Target, a VapC family toxin of a type II toxin-antitoxin system from Methylococcaceae: MKHYLLDTNILIYYFNGNMECAVKDKVSKLIRESFQISIISKMEFLGFPFNLQERQKAEQFVECATIRSLSDEIVQHVIDIRKGKSIKLPDAIIAATAVQYSAILVTRNTKDFKALALETYNPFDGD

Starting nanobody: EVQLLESGGGEVQPGGSLRLSCAASGFTISDNFMSWYRQAPGKQREWVSTIYTEGDTFYAESVKGRFTISRDNAKNTLYLQMSSLRAEDTAVYYCATLILDPEGNGVDFKIYWGQGTLVTVKP

Here is the predicted structure of the unmutated complex.
């Protein structure tokens, strides 16, 4: 079964409408099927300086998502990923979460994850 | 119009079982993830369980092994089979879905909730 984990930037772009309609339709389909994000993406997304109205809507939106918390297994994946690699900690946690749950990481920056044993999907890629 | 109608709540003894139903109309449940939530008196609403369109299921730690979420796509109905019920399971249970609206700037979504069905586990 295919599961999708959205990285933080995909979540932000989708919520703010910074996507063309074709990309938004692709991401909407993935959200309808399996809306899940790392606890780190929740922290980064809700930590954005939204105004009051935006914050209330952002909180409602994330309430519907499956939030994948850290675990000892994910921590070990993060450690393994960062050995000999220059990857930022938030990205390593998101990647490790996708690995742990056998999820396809939805990201615009597939290059950042290229050397990992991780399937990625960039909804911004044209045909 | 999207509607969600829960039923199957009632009073039950500790250790008992109930099956909740959520009849959906105005959308196709096989095209959307579906969730159960609950709200005990004086507490915030909490997530209970979710089923994805591909059939995968997820549960809050407090209900794992005791509750089973399922659906019947032909009847457009979501279920929650509850067993080994405890006093702390007493709550109003809601089914919910996120409907993504394709129009407008920014994310257009609506969260639809049913009216709720009360489950009371007697002391």

The site spanned the target's N-terminus and its stretches Tyr14 to Gly17, Lys24 to Gln36 and Lys57 to Arg68. The nanobody's CDR1 lay against target Phe35, CDR2 near target Met1, Glu33 and Thr66, and CDR3 across the helices. Numbering is sequential along each chain, and residues are the binder's unless marked as the target's. Every structure and binding verdict came from a prediction of the interface, and none was measured.

The mutant p.Tyr52Lys + p.Leu100Asn ranked far lower than the start, which remained the parent sequence. Tyr52 had rested on target Glu33 and Ser34 and hydrogen-bonded to target Thr66, while Leu100 had covered target Ser28 and Ile31. No reliable pose emerged, and either loss of packing could have been responsible.

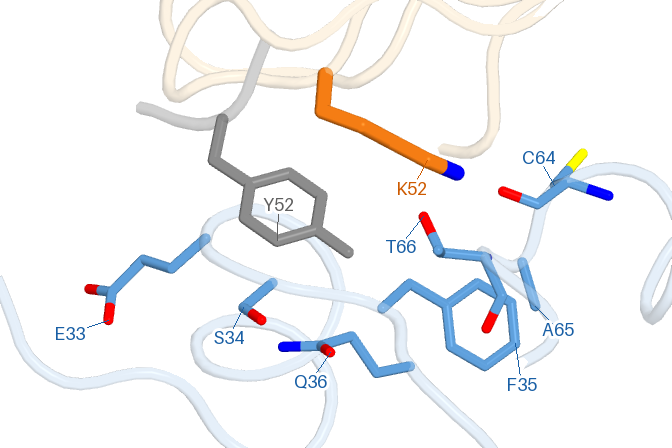
Close-up of p.Tyr52Lys, with the old side chain gray, the new one orange and target residues, including Glu33, Ser34 and Thr66, blue. The close-ups each come from a single predicted structure, whose polar contacts are dashed; the discussion ignores those that don't recur across predictions.

With p.Tyr52Asn + p.Asp108Tyr, predicted affinity decreased sharply. The complex could not be modelled with confidence. Asp108 had only grazed target Lys57, so suspicion fell more on losing the Tyr52 ring.

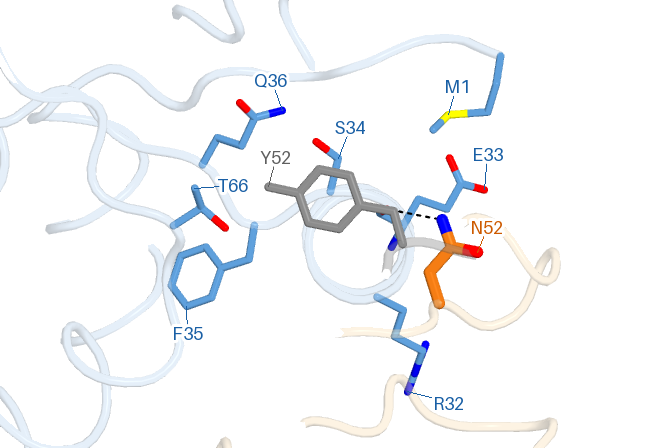
The mutation p.Tyr52Asn beside target Glu33, Phe35 and Thr66.

The pair p.Val107Ile + p.Ile111Gly underperformed in silico. Val107 had brushed target Tyr14 and Phe15, and Ile111 had sat against target Gln60 and Cys64. Glycine would leave that patch bare, though the mutant's placement was too uncertain to show this.

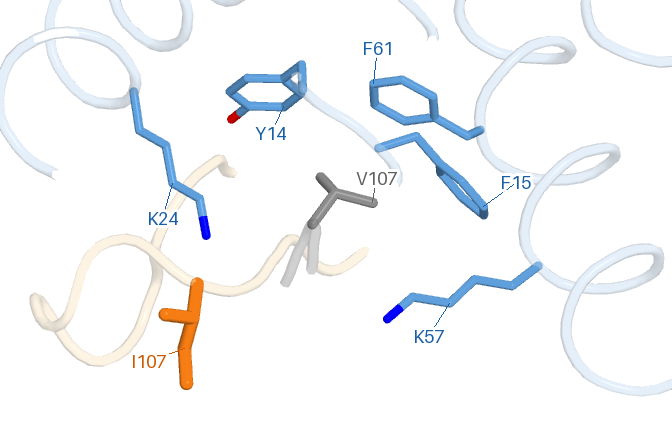
The mutation p.Val107Ile, overlaid on the parent's pose, near target Tyr14, Phe15 and Lys24.

The mutant p.Gly55Leu + p.Asp56Asn was predicted to bind more tightly and became the parent sequence. Leu55 found no lasting contact. Asn56 stayed against target Met1 and His3, trading the aspartate's hydrogen bond with target His3 for one to the backbone of target Lys2. Tyr52 gained packing and a hydrogen bond at target Phe35, while Phe33 exchanged target Arg32 for target Ile31. The benefit may have come from this wider resettling.

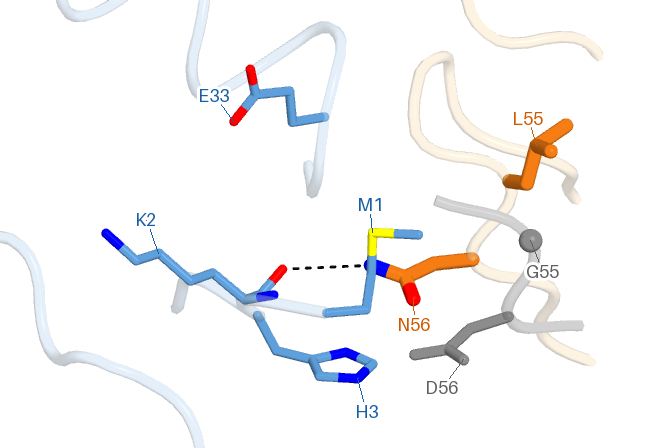
The mutations p.Gly55Leu + p.Asp56Asn with target Met1, Lys2 and His3.

Against the new parent, p.Phe58Leu + p.Leu100Tyr ranked much lower. Phe58 had spread over target strand residues His3, Gln36 and Thr66, and Leu100 had fitted against the helix bearing target Ile31. Lost coverage or crowding was plausible, but no dependable pose separated them.

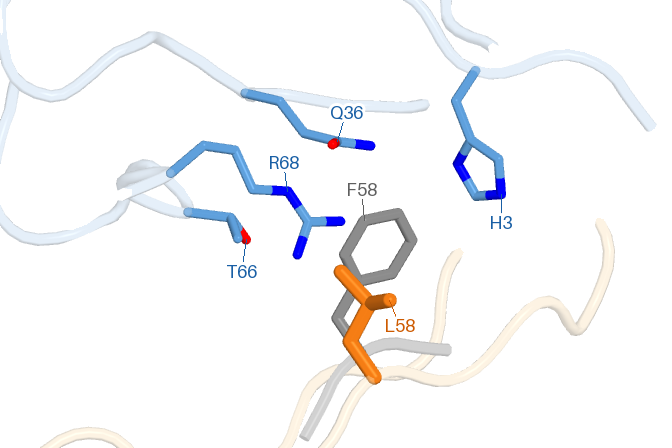
The mutation p.Phe58Leu facing target His3, Gln36, Thr66 and Arg68.

Together, p.Thr53Val + p.Phe109Leu were predicted to impair binding severely. Thr53 had hydrogen-bonded to the backbone of target Arg32, and Phe109 had nestled among target Phe15, Lys57 and Phe61. The new geometry was unresolved, and either the missing hydroxyl or the missing ring may have mattered.

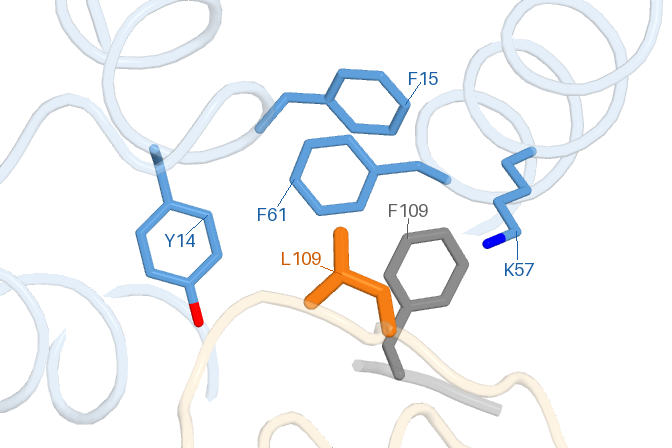
The mutation p.Phe109Leu among target Phe15, Lys57 and Phe61.

Predicted affinity decreased steeply for p.Leu98Tyr + p.Asn105Ile. Leu98 had lain against target Phe61 and Cys64, whereas Asn105 had hardly reached target Gly17. Tyrosine was perhaps too bulky for that hydrophobic spot, although no trustworthy pose showed it.

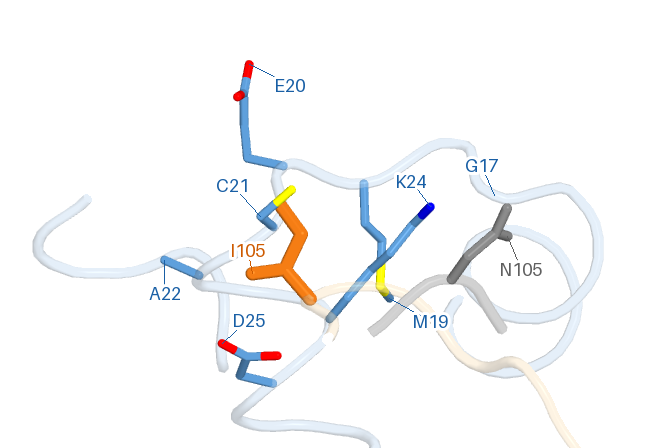
The mutation p.Asn105Ile, overlaid on the parent's pose, near target Gly17, Met19 and Lys24.

The pair p.Phe33Leu + p.Ile111Val outperformed the parent sequence in silico and replaced it. Both smaller side chains touched less: Leu33 kept only target Phe35, and Val111 only target Cys64. Elsewhere, Trp47 met target Thr66, Tyr52 met target Arg32, and Asn56 bonded to the backbone of target Glu33. Trimming hydrophobic bulk may have let these other residues settle closer.

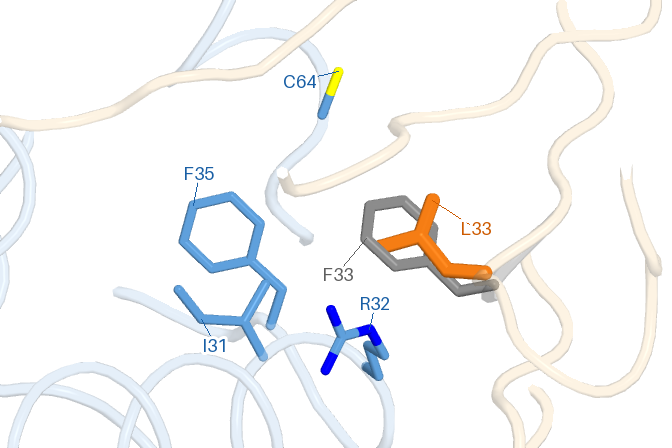
The mutation p.Phe33Leu with target Ile31, Arg32, Phe35 and Cys64.

The mutant p.Tyr52Glu + p.Asn56Gln was predicted to bind far more weakly. Tyr52 had lined target Arg32 through Phe35, and Asn56 had bonded to the target backbone at Lys2 and Glu33. No credible pose was obtained, but replacing a ring with a negative charge beside target Glu33 seemed unfavorable.

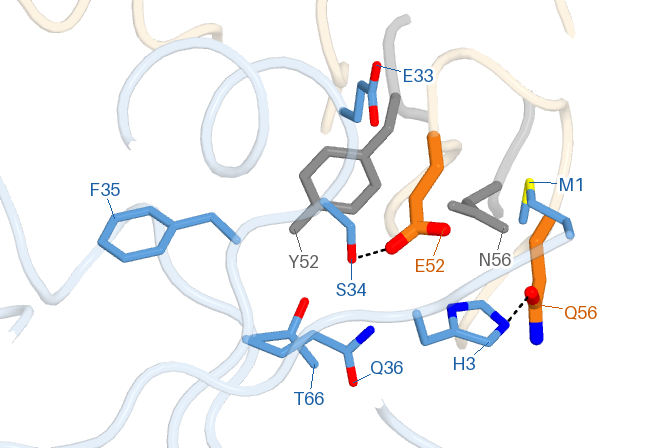
The mutations p.Tyr52Glu + p.Asn56Gln near target Met1, Glu33 and Thr66.

Predicted affinity increased with p.Glu54Gly + p.Pro102Asp, and both mutations were carried forward. Gly54 removed a carboxylate from beside target Glu33. Where Pro102 had made no consistent contact, Asp102 formed a salt bridge with target Arg32 and a hydrogen bond with target Ser28, despite approaching the like-charged target Asp25. The Asp101 backbone also bonded to target Lys24. Better charge matching at either position could explain the gain.

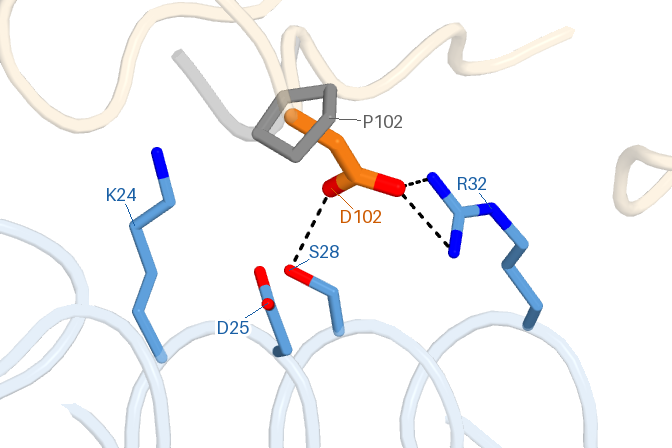
The mutation p.Pro102Asp beside target Lys24, Asp25, Ser28 and Arg32.

The mutant p.Asp31Gly + p.Asn56Gln ranked about level with the parent sequence, which was kept. Position 31 still only skimmed target Arg32. Gln56 stayed on target Met1 but lost the asparagine's hydrogen bonds, while the Leu100 and Gly104 backbones gained bonds to target Arg32 and Lys24, respectively. The Asn56 bonds thus seemed dispensable or replaceable, pointing to p.Tyr52Glu in the earlier drop.

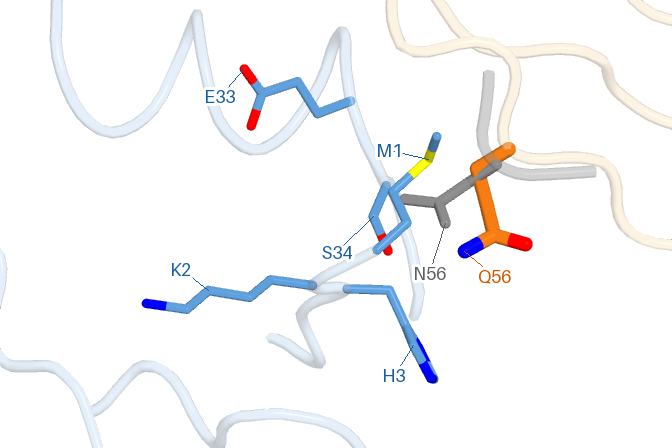
The mutation p.Asn56Gln with target Met1, Lys2 and Glu33.

The pair p.Phe58Leu + p.Val107Pro was predicted to impair binding. Leu58 held target Gln36 and Thr66 but no longer reached target His3. Pro107 picked up target Asn16 and gave up the valine's contacts with target Tyr14 and Lys24. New contacts from Leu33 and Leu100 apparently did not compensate.

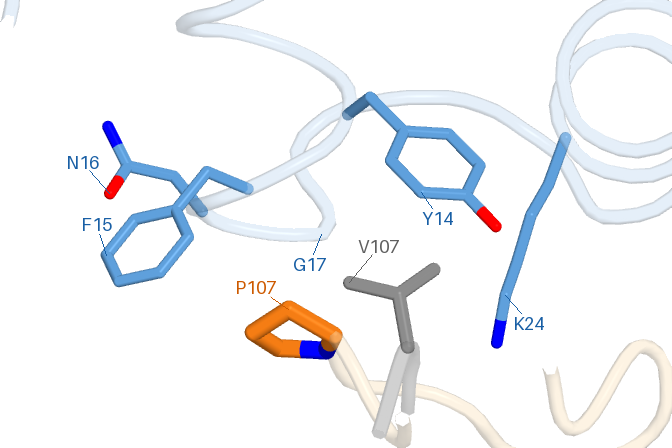
The mutation p.Val107Pro against target Tyr14, Phe15, Asn16 and Gly17.

In silico, p.Leu100Asn + p.Val107Trp underperformed by a wide margin. Leu100 had covered target Ser28, Ile31 and Arg32, but the polar Asn100 scarcely met that helix. Trp107 left target Tyr14 and Phe15 for target Met19, suggesting that it did not fit the valine's niche.

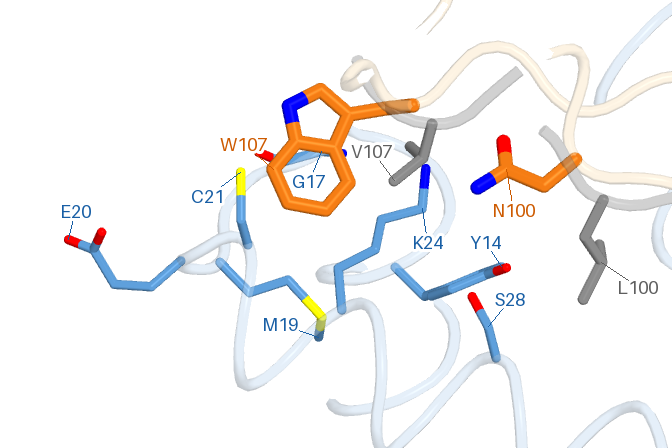
The mutations p.Leu100Asn + p.Val107Trp with target Tyr14, Met19, Lys24 and Ser28.

For p.Thr53Phe + p.Gly54Arg, predicted affinity decreased greatly. Phe53 kept the main-chain bond to target Arg32 but lost the threonine's additional hydrogen bond and packing there, and Asp101 released target Lys24. These losses may have outweighed a new salt bridge from Arg54 to target Glu33.

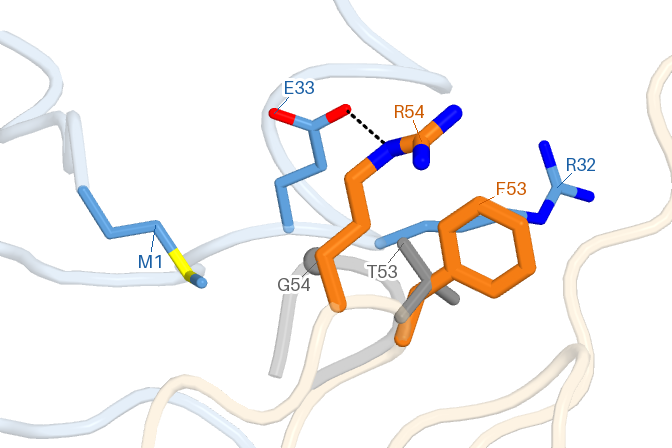
The mutations p.Thr53Phe + p.Gly54Arg beside target Met1, Arg32 and Glu33.

The mutant p.Phe58Leu + p.Val107Leu ranked lower. Leu58 again fell short of target His3, and Leu107 made only glancing contact where valine had fitted against target Tyr14, Phe15, Gly17 and Lys24. Hydrophobicity without the matching shape appeared insufficient.

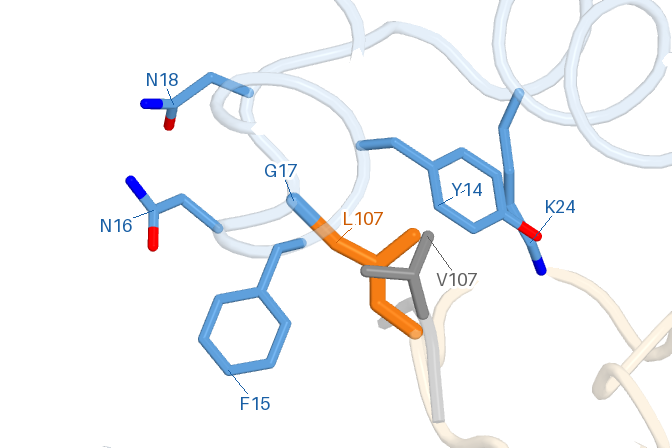
The mutation p.Val107Leu near target Tyr14, Phe15, Gly17 and Lys24.

The pair p.Tyr52Phe + p.Asp102Trp was predicted to bind much more weakly. Phe52 preserved the ring's packing but, lacking a hydroxyl, lost the hydrogen bonds to target Phe35 and Thr66. Trp102 leaned on target Lys24 and gave up the polar links to target Ser28 and Arg32. The cost could not be divided between them.

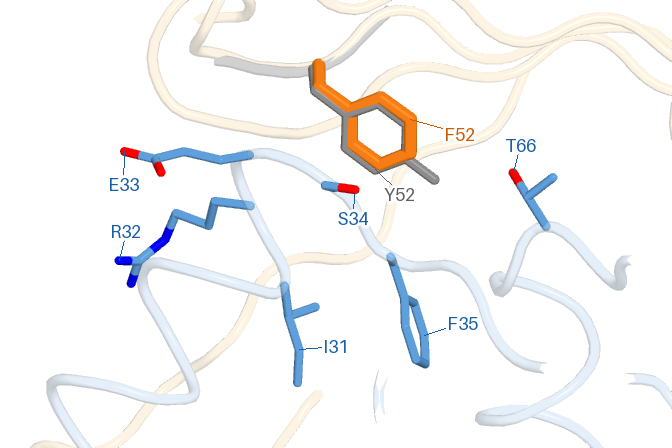
The mutation p.Tyr52Phe with target Arg32, Phe35 and Thr66.

With p.Asn56Gln + p.Phe109Asp, predicted affinity decreased. Gln56 again lacked the bonds to the target backbone. Asp109 hydrogen-bonded to target Tyr14 but abandoned target Phe15, Lys57 and Phe61, and Asp108 lost its salt bridge with target Lys57. Since Gln56 had been tolerated in another pairing, the lost aromatic packing was the likelier cause.

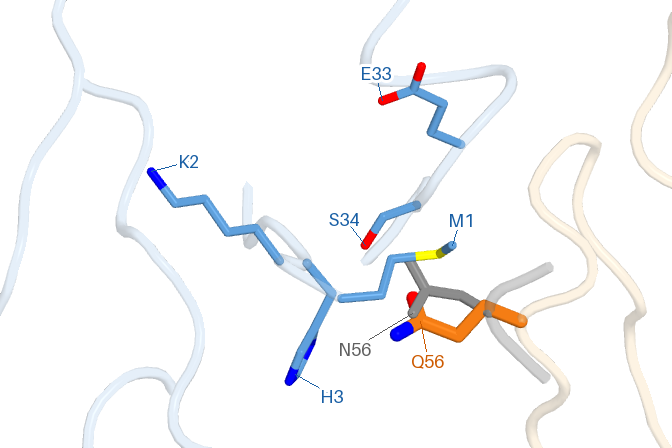
The mutation p.Asn56Gln near target Met1, His3 and Glu33.

The best design overall carried p.Phe33Leu + p.Glu54Gly + p.Gly55Leu + p.Asp56Asn + p.Pro102Asp + p.Ile111Val. It ranked far higher than the start, with a confidently modelled interface.

Final sequence: EVQLLESGGGEVQPGGSLRLSCAASGFTISDNLMSWYRQAPGKQREWVSTIYTGLNTFYAESVKGRFTISRDNAKNTLYLQMSSLRAEDTAVYYCATLILDDEGNGVDFKVYWGQGTLVTVKP

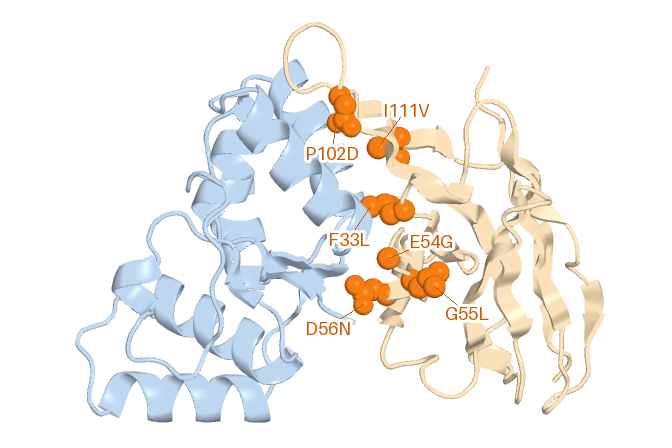
The whole final complex, with the target pale blue, the binder pale orange and side chains that differ from the start as orange spheres.

Because mutations came in pairs, preferences at single positions remained inferences. In CDR2, the predictions favored side chains that both packed and hydrogen-bonded: Tyr52 at target Phe35 and Thr66, and Thr53 at target Arg32. They also favored an aromatic Phe58 over the target's strands, a neutral amide at 56 and glycine at 54.

Across the helices, they favored closely fitted hydrophobic residues: Leu98 and Phe109 around target Phe61, Leu100 on target Ile31, Val107 by target Tyr14, and the modestly sized Leu33 and Val111 on target Phe35 and Cys64. Salt bridges bordered this core, from Asp102, Asp108 and framework Arg45 to target Arg32, Lys57 and Glu63, respectively. The predictions argued against replacing Tyr52 or Leu100, adding bulk at 53, 98 or 107, removing the rings at 58 or 109, stripping 111 to glycine, or placing an acid beside target Glu33.